Sequence edits in a minibinder against a Dioscorea zingiberensis replication factor A C-terminal domain-containing protein

The target was the replication factor A C-terminal domain-containing protein of Dioscorea zingiberensis, possibly a single domain of it.

Target sequence: MAALKQPWTTLCTIMAADTSNLTYRVCSLCDRTLPDSPSDSPCPSCIHRTSSPGSHRRFRLLLSIATTDRALIVVCFDRAARVLFGCSADEFLQLDPSSALKVGQMMVGEICRITLKPPTNGNAQHLRVVSIEPLRSEFLPVITRLRTISETGTS

Starting binder sequence: RESKREEFLELAKIAFNVFKYLASSKSKDNYKLGSSLKFKKEDFKKYIEYLLEEVIKRFEEYLKEQE

Backbone model:
């Protein structure tokens, strides 16, 4: 069937999140992926076009999820990951980059409606998350949870 | 009405699937989540509690619709 690469939607729960490579650097002008080191290296495609395009970071989050009949590892790129984080990757890193391990633990147990599609090339290992929607009324985005912990300390 | 029933059943199947993975992977596989994606027992207990609460909540909503 020629439509086997269409997105599909299902319920899932998050069993684990891999935050070891949570963000990557892109050119702010052309969105080309840039090396993480040196963190201020210029975009080779844009060095001739503007005085200072700069760079910013985007999310790349791996999730282990369980659906009705299987467990999968899926990849959330920036748009989908922002739903869980409630912020941009740059905003997240300004708070406390050393909290990345704890942040992965904050996502464990969330129940989501998730839309998945196959990767655009056949060599990629992980299905892509097109969209993710937390369903628990108690869900709070990561940034909100971090701010609450920082402000109250006791609750 | 069928959407509430389907949702409850899907969550129950998800909970069963999680239990199945835990039961099959007590020592070596760390629930087969990849080398960098591991469950801690403490996180799993909270996780199961969240799942069961959601299943019960959706089941109660389904029962209310039957009245």
């Amino acid at each position: 069937m020629a439509a086997l690469k269409q997105p599909w939607t299902t319920l899932c729960t998050i069993m684990a999140a891999d935050t070891s490579n949570l963000t990557y650097r892109v050119c702010s002008l052309c969105d080309r992926t840039l090396p993480d080191s040196p963190s201020d290296s210029p975009c080779p495609s844009c060095i001739h076009r503007t005085s200072s395009p700069g760079s910013h970071r985007r999310f790349r989050l791996l999730l282990s999820i369980a659906t009705t009949d299987r467990a999968l590892i899926v990849v959330c790129f920036d748009r989908a990951a922002r739903v869980l984080f409630g912020c941009s990757a740059d905003e997240f890193l300004q708070l406390d980059p050393s909290s990345a391990l704890k942040v992965g633990q904050m996502m464990v147990g969330e129940i989501c409606r998730i839309t998945l599609k196959p990767p655009t090339n056949g060599n990629a290992q992980h299905l892509r998350v097109v969209s993710i929607e937390p369903l628990r009324s108690e869900f709070l985005p990561v940034i909100t949870r971090l701010r609450t912990i920082s402000e109250t300390g006791t609750s | 009405r069928e959407s509430k029933r389907e949702e409850f059943l899907e969550l129950a199947k998800i909970a069963f699937n999680v239990f199945k993975y835990l039961a099959s992977s007590k020592s070596k596989d760390n629930y087969k989540l990849g080398s960098s994606l591991k469950f801690k027992k403490e996180d799993f207990k909270k996780y199961i509690e969240y799942l069961l609460e959601e299943v019960i909540k959706r089941f109660e909503e389904y029962l209310k619709e039957q009245e």

All structures and effects on binding described here came from computation, and none was measured.

Round 1 combined L11H in binder helix 1 with L51M in helix 3, and gave a poorer predicted binder than the starting design, which served as the parent sequence. Both leucines had rested against target I111, with L51 also reaching target T13. The variant could not be placed reliably on the target. A polar histidine may have suited this hydrophobic patch poorly, but the two effects could not be separated.

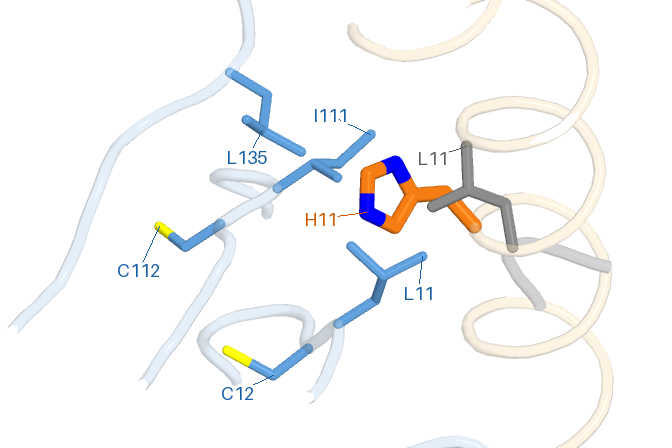
L11H near target L11, C12 and I111, with the old side chain in gray, the new one in orange and target residues in blue. Each close-up shows one of several predicted models, with close polar atoms joined by dashes; the discussion ignores those that don't recur across predictions.

Round 2 paired N17R in helix 1 with L37E in a binder loop, and the variant ranked lower. N17 had hydrogen-bonded to the backbone of target T67 and R70, while L37 lay against target A16, A17 and D18. No dependable model of the complex emerged. Arginine may have been too long for the backbone site, or glutamate unwelcome beside the acidic target D18.

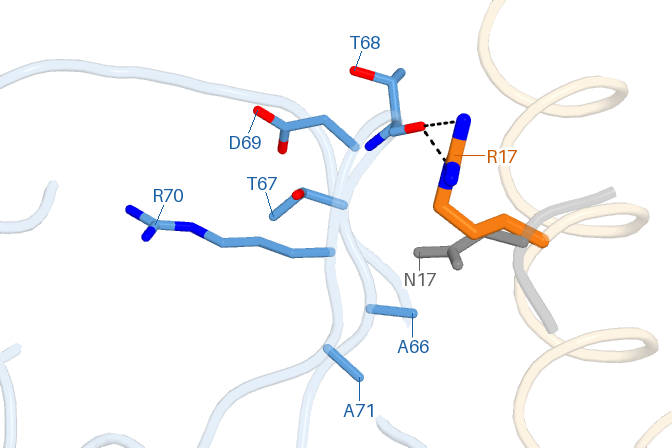
N17R beside the target segment from A66 to A71.

In round 3, E10R and N17D, both in helix 1, were together predicted to destabilize the complex. E10 had contacted target L11 and T68, and N17 had held the adjoining target loop. The pair reversed one charge and introduced another, and it left the binding mode unresolved, so neither edit could yet be blamed.

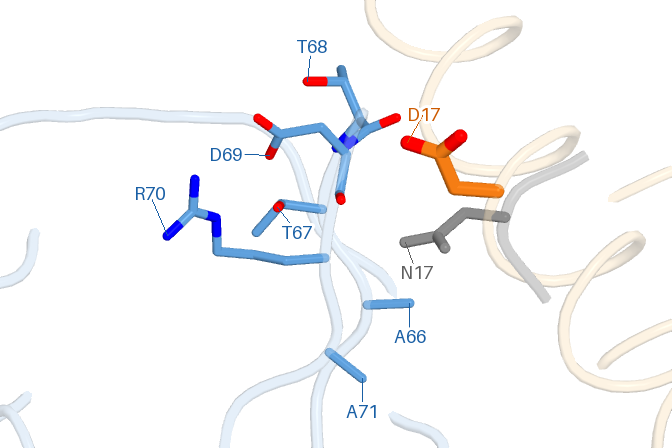
N17D near target T67, D69 and R70, with the variant laid onto the earlier design's pose.

Round 4 tested N17D alone, and it was predicted to be harmful. Again there was no trustworthy placement, so this edit could account for the previous result without E10R. Aspartate resembles asparagine in shape but cannot donate a side-chain hydrogen bond to a backbone carbonyl. That loss, along with a negative charge near target D69, was a likely cause.

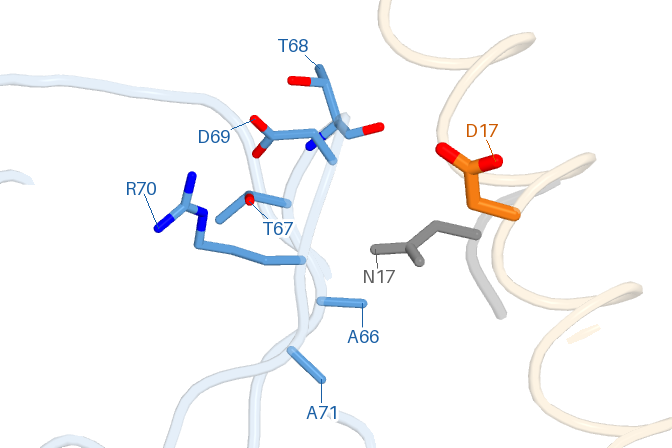
N17D alone, superimposed on the earlier design's pose beside target residues A66 to A71.

L11I, in round 5, was predicted to be harmless, though no improvement. Isoleucine kept the contact with target I111 and added one with the target's own L11, while binder N17 stopped leaning on target R70. The site apparently accepted either aliphatic shape, and the parent sequence was kept.

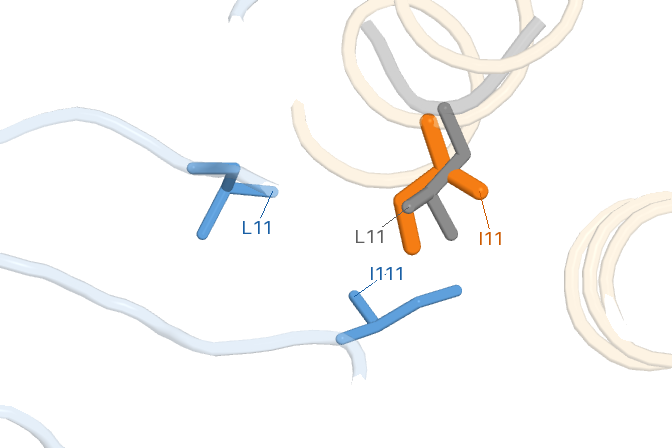
L11I with target L11 and I111.

Round 6 introduced N17H, which ranked level with the parent sequence and was not adopted. Histidine retained the hydrogen bond to the target T67 backbone and lay along T68, D69 and R70. The bond to the R70 backbone disappeared, as did the contact between binder Y21 and target A71. Unlike aspartate, histidine can act as a donor, which may explain why it was tolerated.

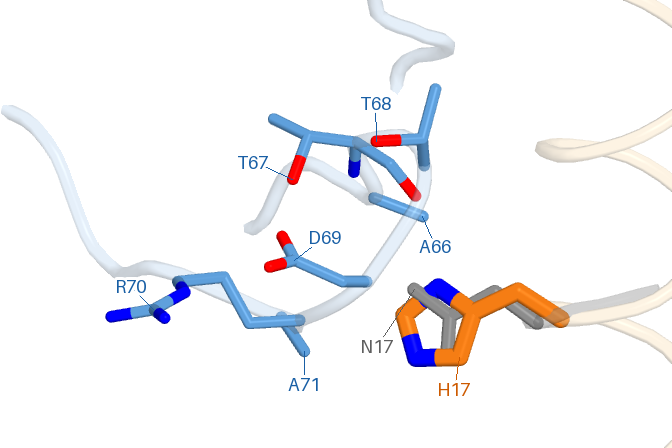
N17H alongside target T67, T68, D69 and R70.

With L51T in round 7, predicted binding was essentially unchanged, and the parent sequence stood. Leucine had covered target T13 and I111, whereas the smaller threonine only grazed I111. Binder Y47 lost its hydrogen bond to target T13 and binder N17 its packing against target R70, but binder K46 gained a bond to the target Q105 backbone. A large side chain at position 51 seemed dispensable.

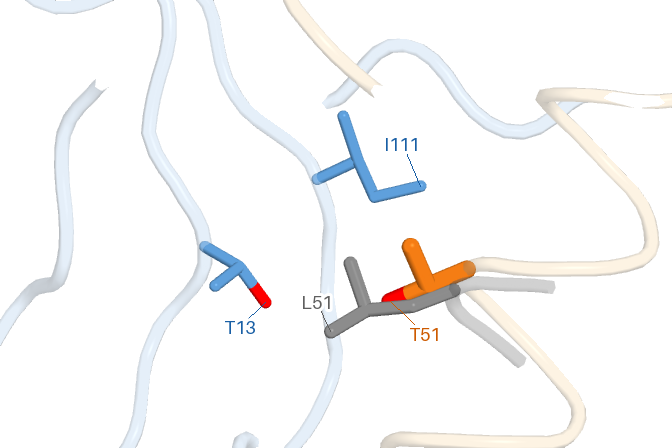
L51T near target T13 and I111.

E10S, the edit in round 8, ranked neither higher nor lower and was set aside. Serine hardly reached target L11 and T68, which glutamate had contacted. Binder N17 let go of target R70 and bonded to the T68 backbone instead, and binder F39 left target M15. The glutamate's length and charge thus appeared to contribute little.

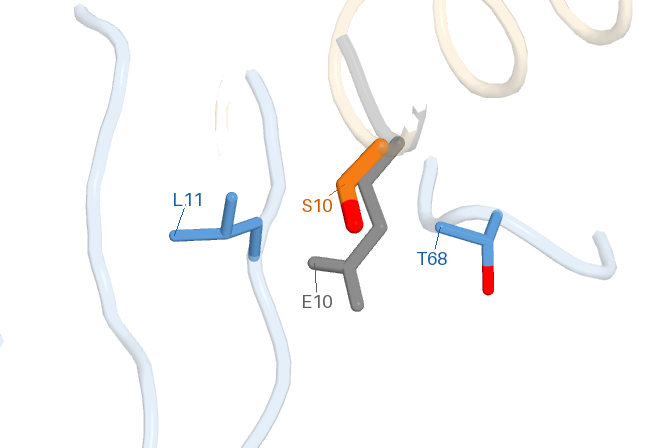
E10S near target L11 and T68.

Round 9 joined E10A with L11I and was predicted to bind about as well as the parent sequence, which remained in place. Alanine still met target L11 but not T68, and isoleucine stayed on target I111. Additional contacts, from binder L33 to target M15 and from binder L37 to target S64, brought no evident benefit.

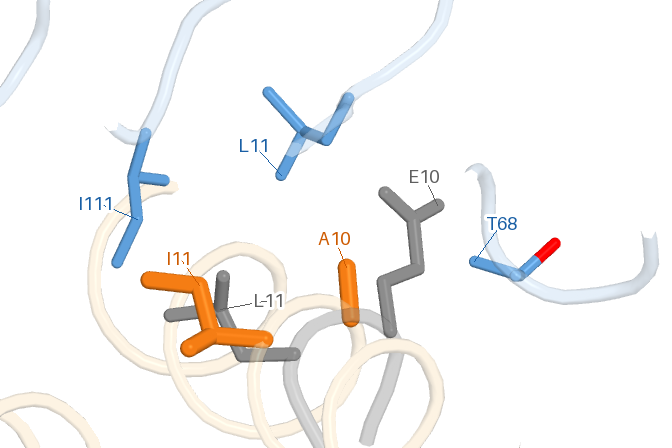
E10A and L11I with target L11, T68 and I111.

In round 10, L37I was predicted to be neutral and was not carried forward. Isoleucine preserved leucine's contacts with target A16 and D18 but missed A17, and binder Y21 parted from target A71. A branched hydrophobic side chain of the same size appeared to be an adequate substitute in this loop.

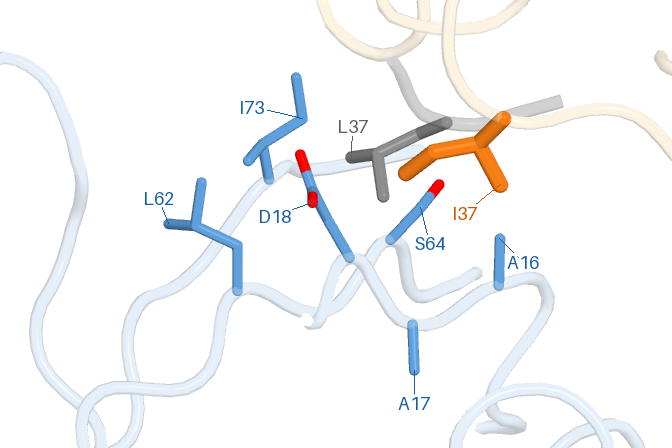
L37I among target A16, A17, D18 and S64.

Round 11 made the edit L11D, and the variant was predicted to bind worse. Where leucine had rested on target I111, aspartate yielded no credible arrangement of the complex. Burying a carboxylate against a hydrocarbon side chain is costly. Together with the tolerance of isoleucine and the decline in the histidine-containing pair, this suggested that binder position 11 needed to stay nonpolar.

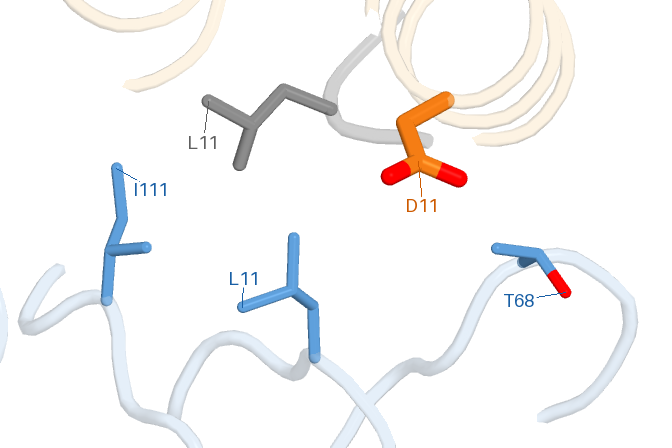
L11D near target L11, T68 and I111, with the variant laid onto the earlier design's pose.

In round 12, D43N in helix 3 produced a far better predicted binder, which became the parent sequence. Aspartate had only brushed target Q105, whereas asparagine settled against target V108. Binder L37 extended its contacts to target L62, L63 and S64, although binder Y47 lost its bond to target T13 and binder N17 its packing against target R70. Removing a charge may have eased the approach to the nonpolar valine and let the nearby binder loop seat more fully.

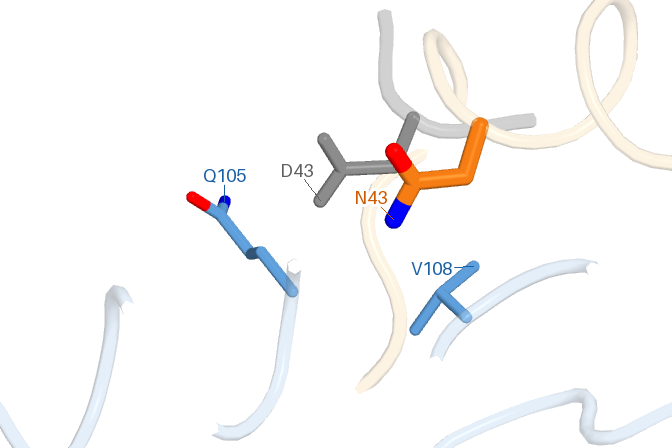
D43N with target Q105 and V108.

Round 13 combined the loop edits G34Q and L37M, which were predicted to destabilize the complex. Glycine had made no lasting contact, and glutamine merely skimmed target D18 and S20. Methionine kept target D18, L62, L63, S64 and I73 but gave up A16 and A17. Either the incomplete packing or the loss of glycine's backbone freedom could have been responsible.

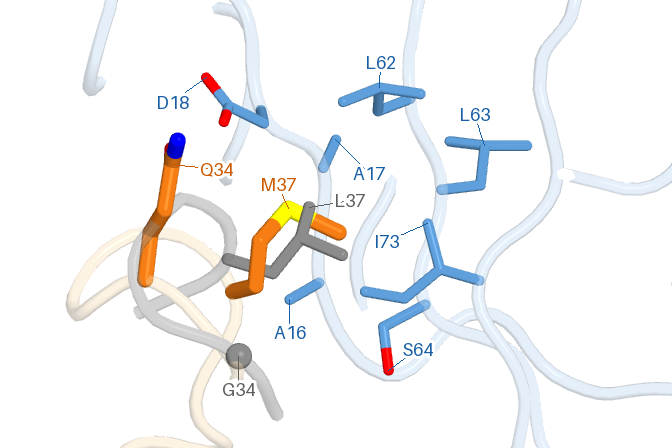
L37M and G34Q, with target A16 to D18, L62 to S64 and I73.

V18L in helix 1, tested in round 14, was predicted to be helpful and joined D43N in the parent sequence. Valine had been at the edge of contact with target T13 and A66. The longer leucine reached target M15 and A66, while binder L51 lost touch with target T13. Better filling of a hydrophobic gap was a plausible explanation, as was leucine's greater preference for helices.

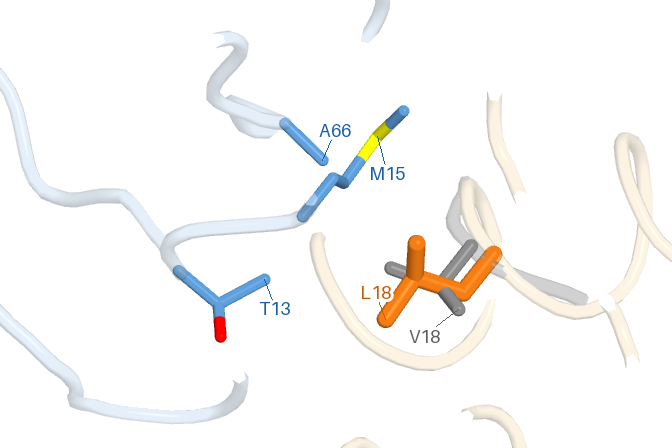
V18L facing target T13, M15 and A66.

Round 15 brought together N17T and L51V. The variant ranked higher, and both edits entered the parent sequence. Asparagine had bonded to the backbone of target T67 and R70, whereas threonine bonded to that of T67, T68 and D69 and lay against R70. Valine kept target I111 and recovered T13. Binder K20 gained a bond to the target D69 backbone, and binder L33 and S36 came to rest on target A71 and D18, respectively. Binder E10 left target L11, binder L18 left target M15, and binder Y21 lost a bond to the target A71 backbone. A compact hydroxyl may have fitted the target loop well, but neither edit was tested alone.

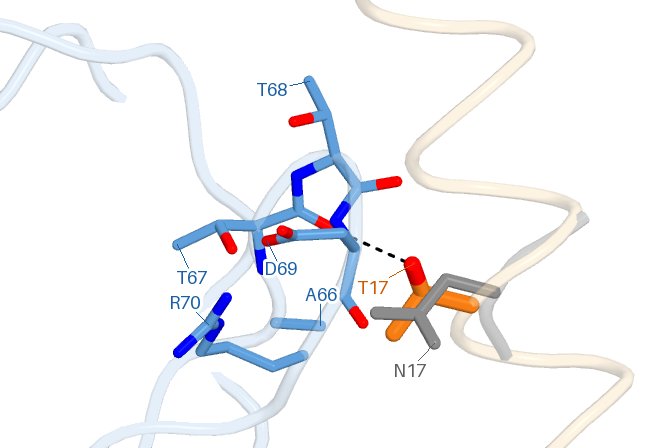
N17T beside target A66, T67, T68, D69 and R70.

In round 16, L37M on its own was predicted to bind far worse. Leucine had been surrounded by target A16, A17, D18, L62, L63, S64 and I73, and its backbone had hydrogen-bonded to S64. Methionine retained only D18, L62 and I73. Binder T17 also lost its bond to the target D69 backbone, and binder S36 its packing against target D18. Since isoleucine had been tolerated earlier, the site seemed to prefer a branched side chain to a long, flexible one.

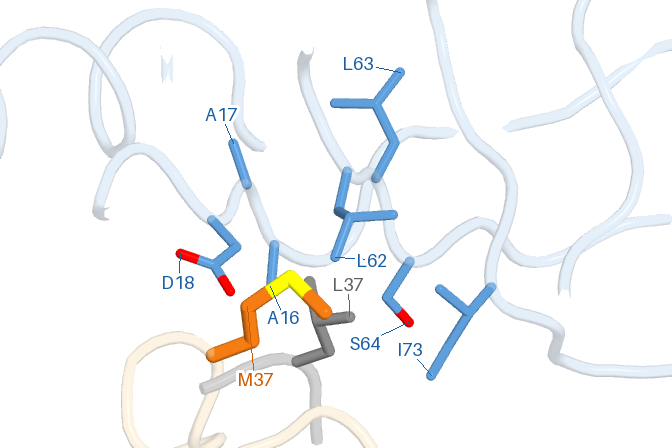
L37M near target A16, A17, D18, L62, S64 and I73.

Round 17 applied G34Q alone, which ranked lower and left the parent sequence unchanged. Glutamine made only a glancing contact with target D18, where glycine had made none. The bond from binder K20 to the target D69 backbone and the contact of binder L33 with target A71 both disappeared. Glycine may have allowed a loop conformation that positioned the rest of the interface. Both edits of round 13 had therefore proved unfavorable individually, although on a later parent sequence.

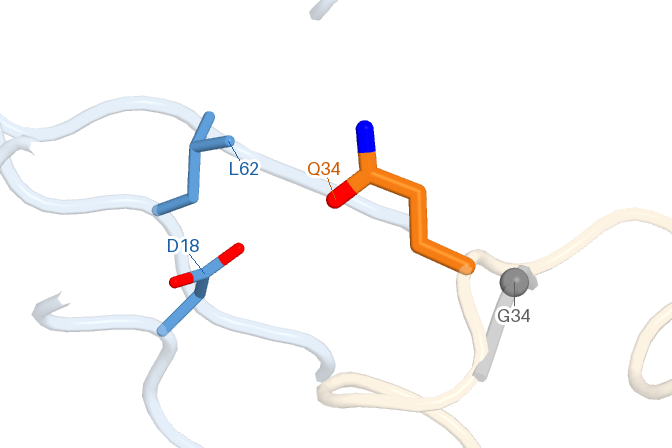
G34Q near target D18 and L62.

The best design was that of round 15, carrying N17T, V18L, D43N and L51V. It ranked far higher than the starting design, and its interface was predicted with confidence.

Final binder sequence: RESKREEFLELAKIAFTLFKYLASSKSKDNYKLGSSLKFKKENFKKYIEYVLEEVIKRFEEYLKEQE

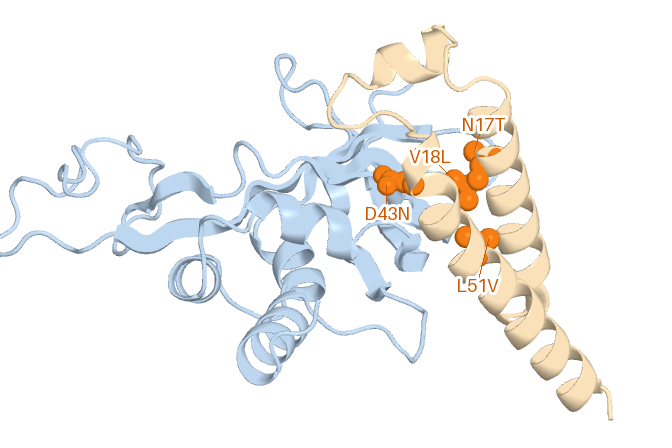
The whole final complex, with the target in pale blue, the binder in pale orange and the side chains that differ from the start as orange spheres.

Overall, the predictions favored a binder that covered the target's strands with nonpolar side chains and offered hydrogen bonds to its T67 to R70 loop. Binder helix 1 did best with leucine or isoleucine at position 11, near target L11 and I111, and with leucine at 18, against target A66. Position 17 suited a compact, neutral donor: asparagine and histidine served, and threonine was part of an improved pair. Position 10 tolerated small residues. In the binder loop, the predictions favored glycine at 34 and a branched aliphatic residue at 37, where leucine lay between target A16 to D18, L62 to S64 and I73. In helix 3, neutral asparagine at 43 gave the largest predicted gain, though it made no steady contact in the final model, and a small branched residue sufficed at 51, facing target T13 and I111.

Several unedited binder positions also carried the final interface, although their requirements were not tested. I14 lay across target L11, C12 and A66 to T68, F39 and Y47 met target M15, and Y50 covered target G109, I111 and R136. Polar links joined binder E7 to target R113, K20 to target D69, S36 to target D18, K46 to target Q105 and K57 to target S137.

The predictions argued against aspartate at binder positions 11, 17 and 43, methionine at 37 and glutamine at 34. L11H, L51M, N17R, L37E and E10R appeared only in pairs that ranked lower, so the case against each remained uncertain.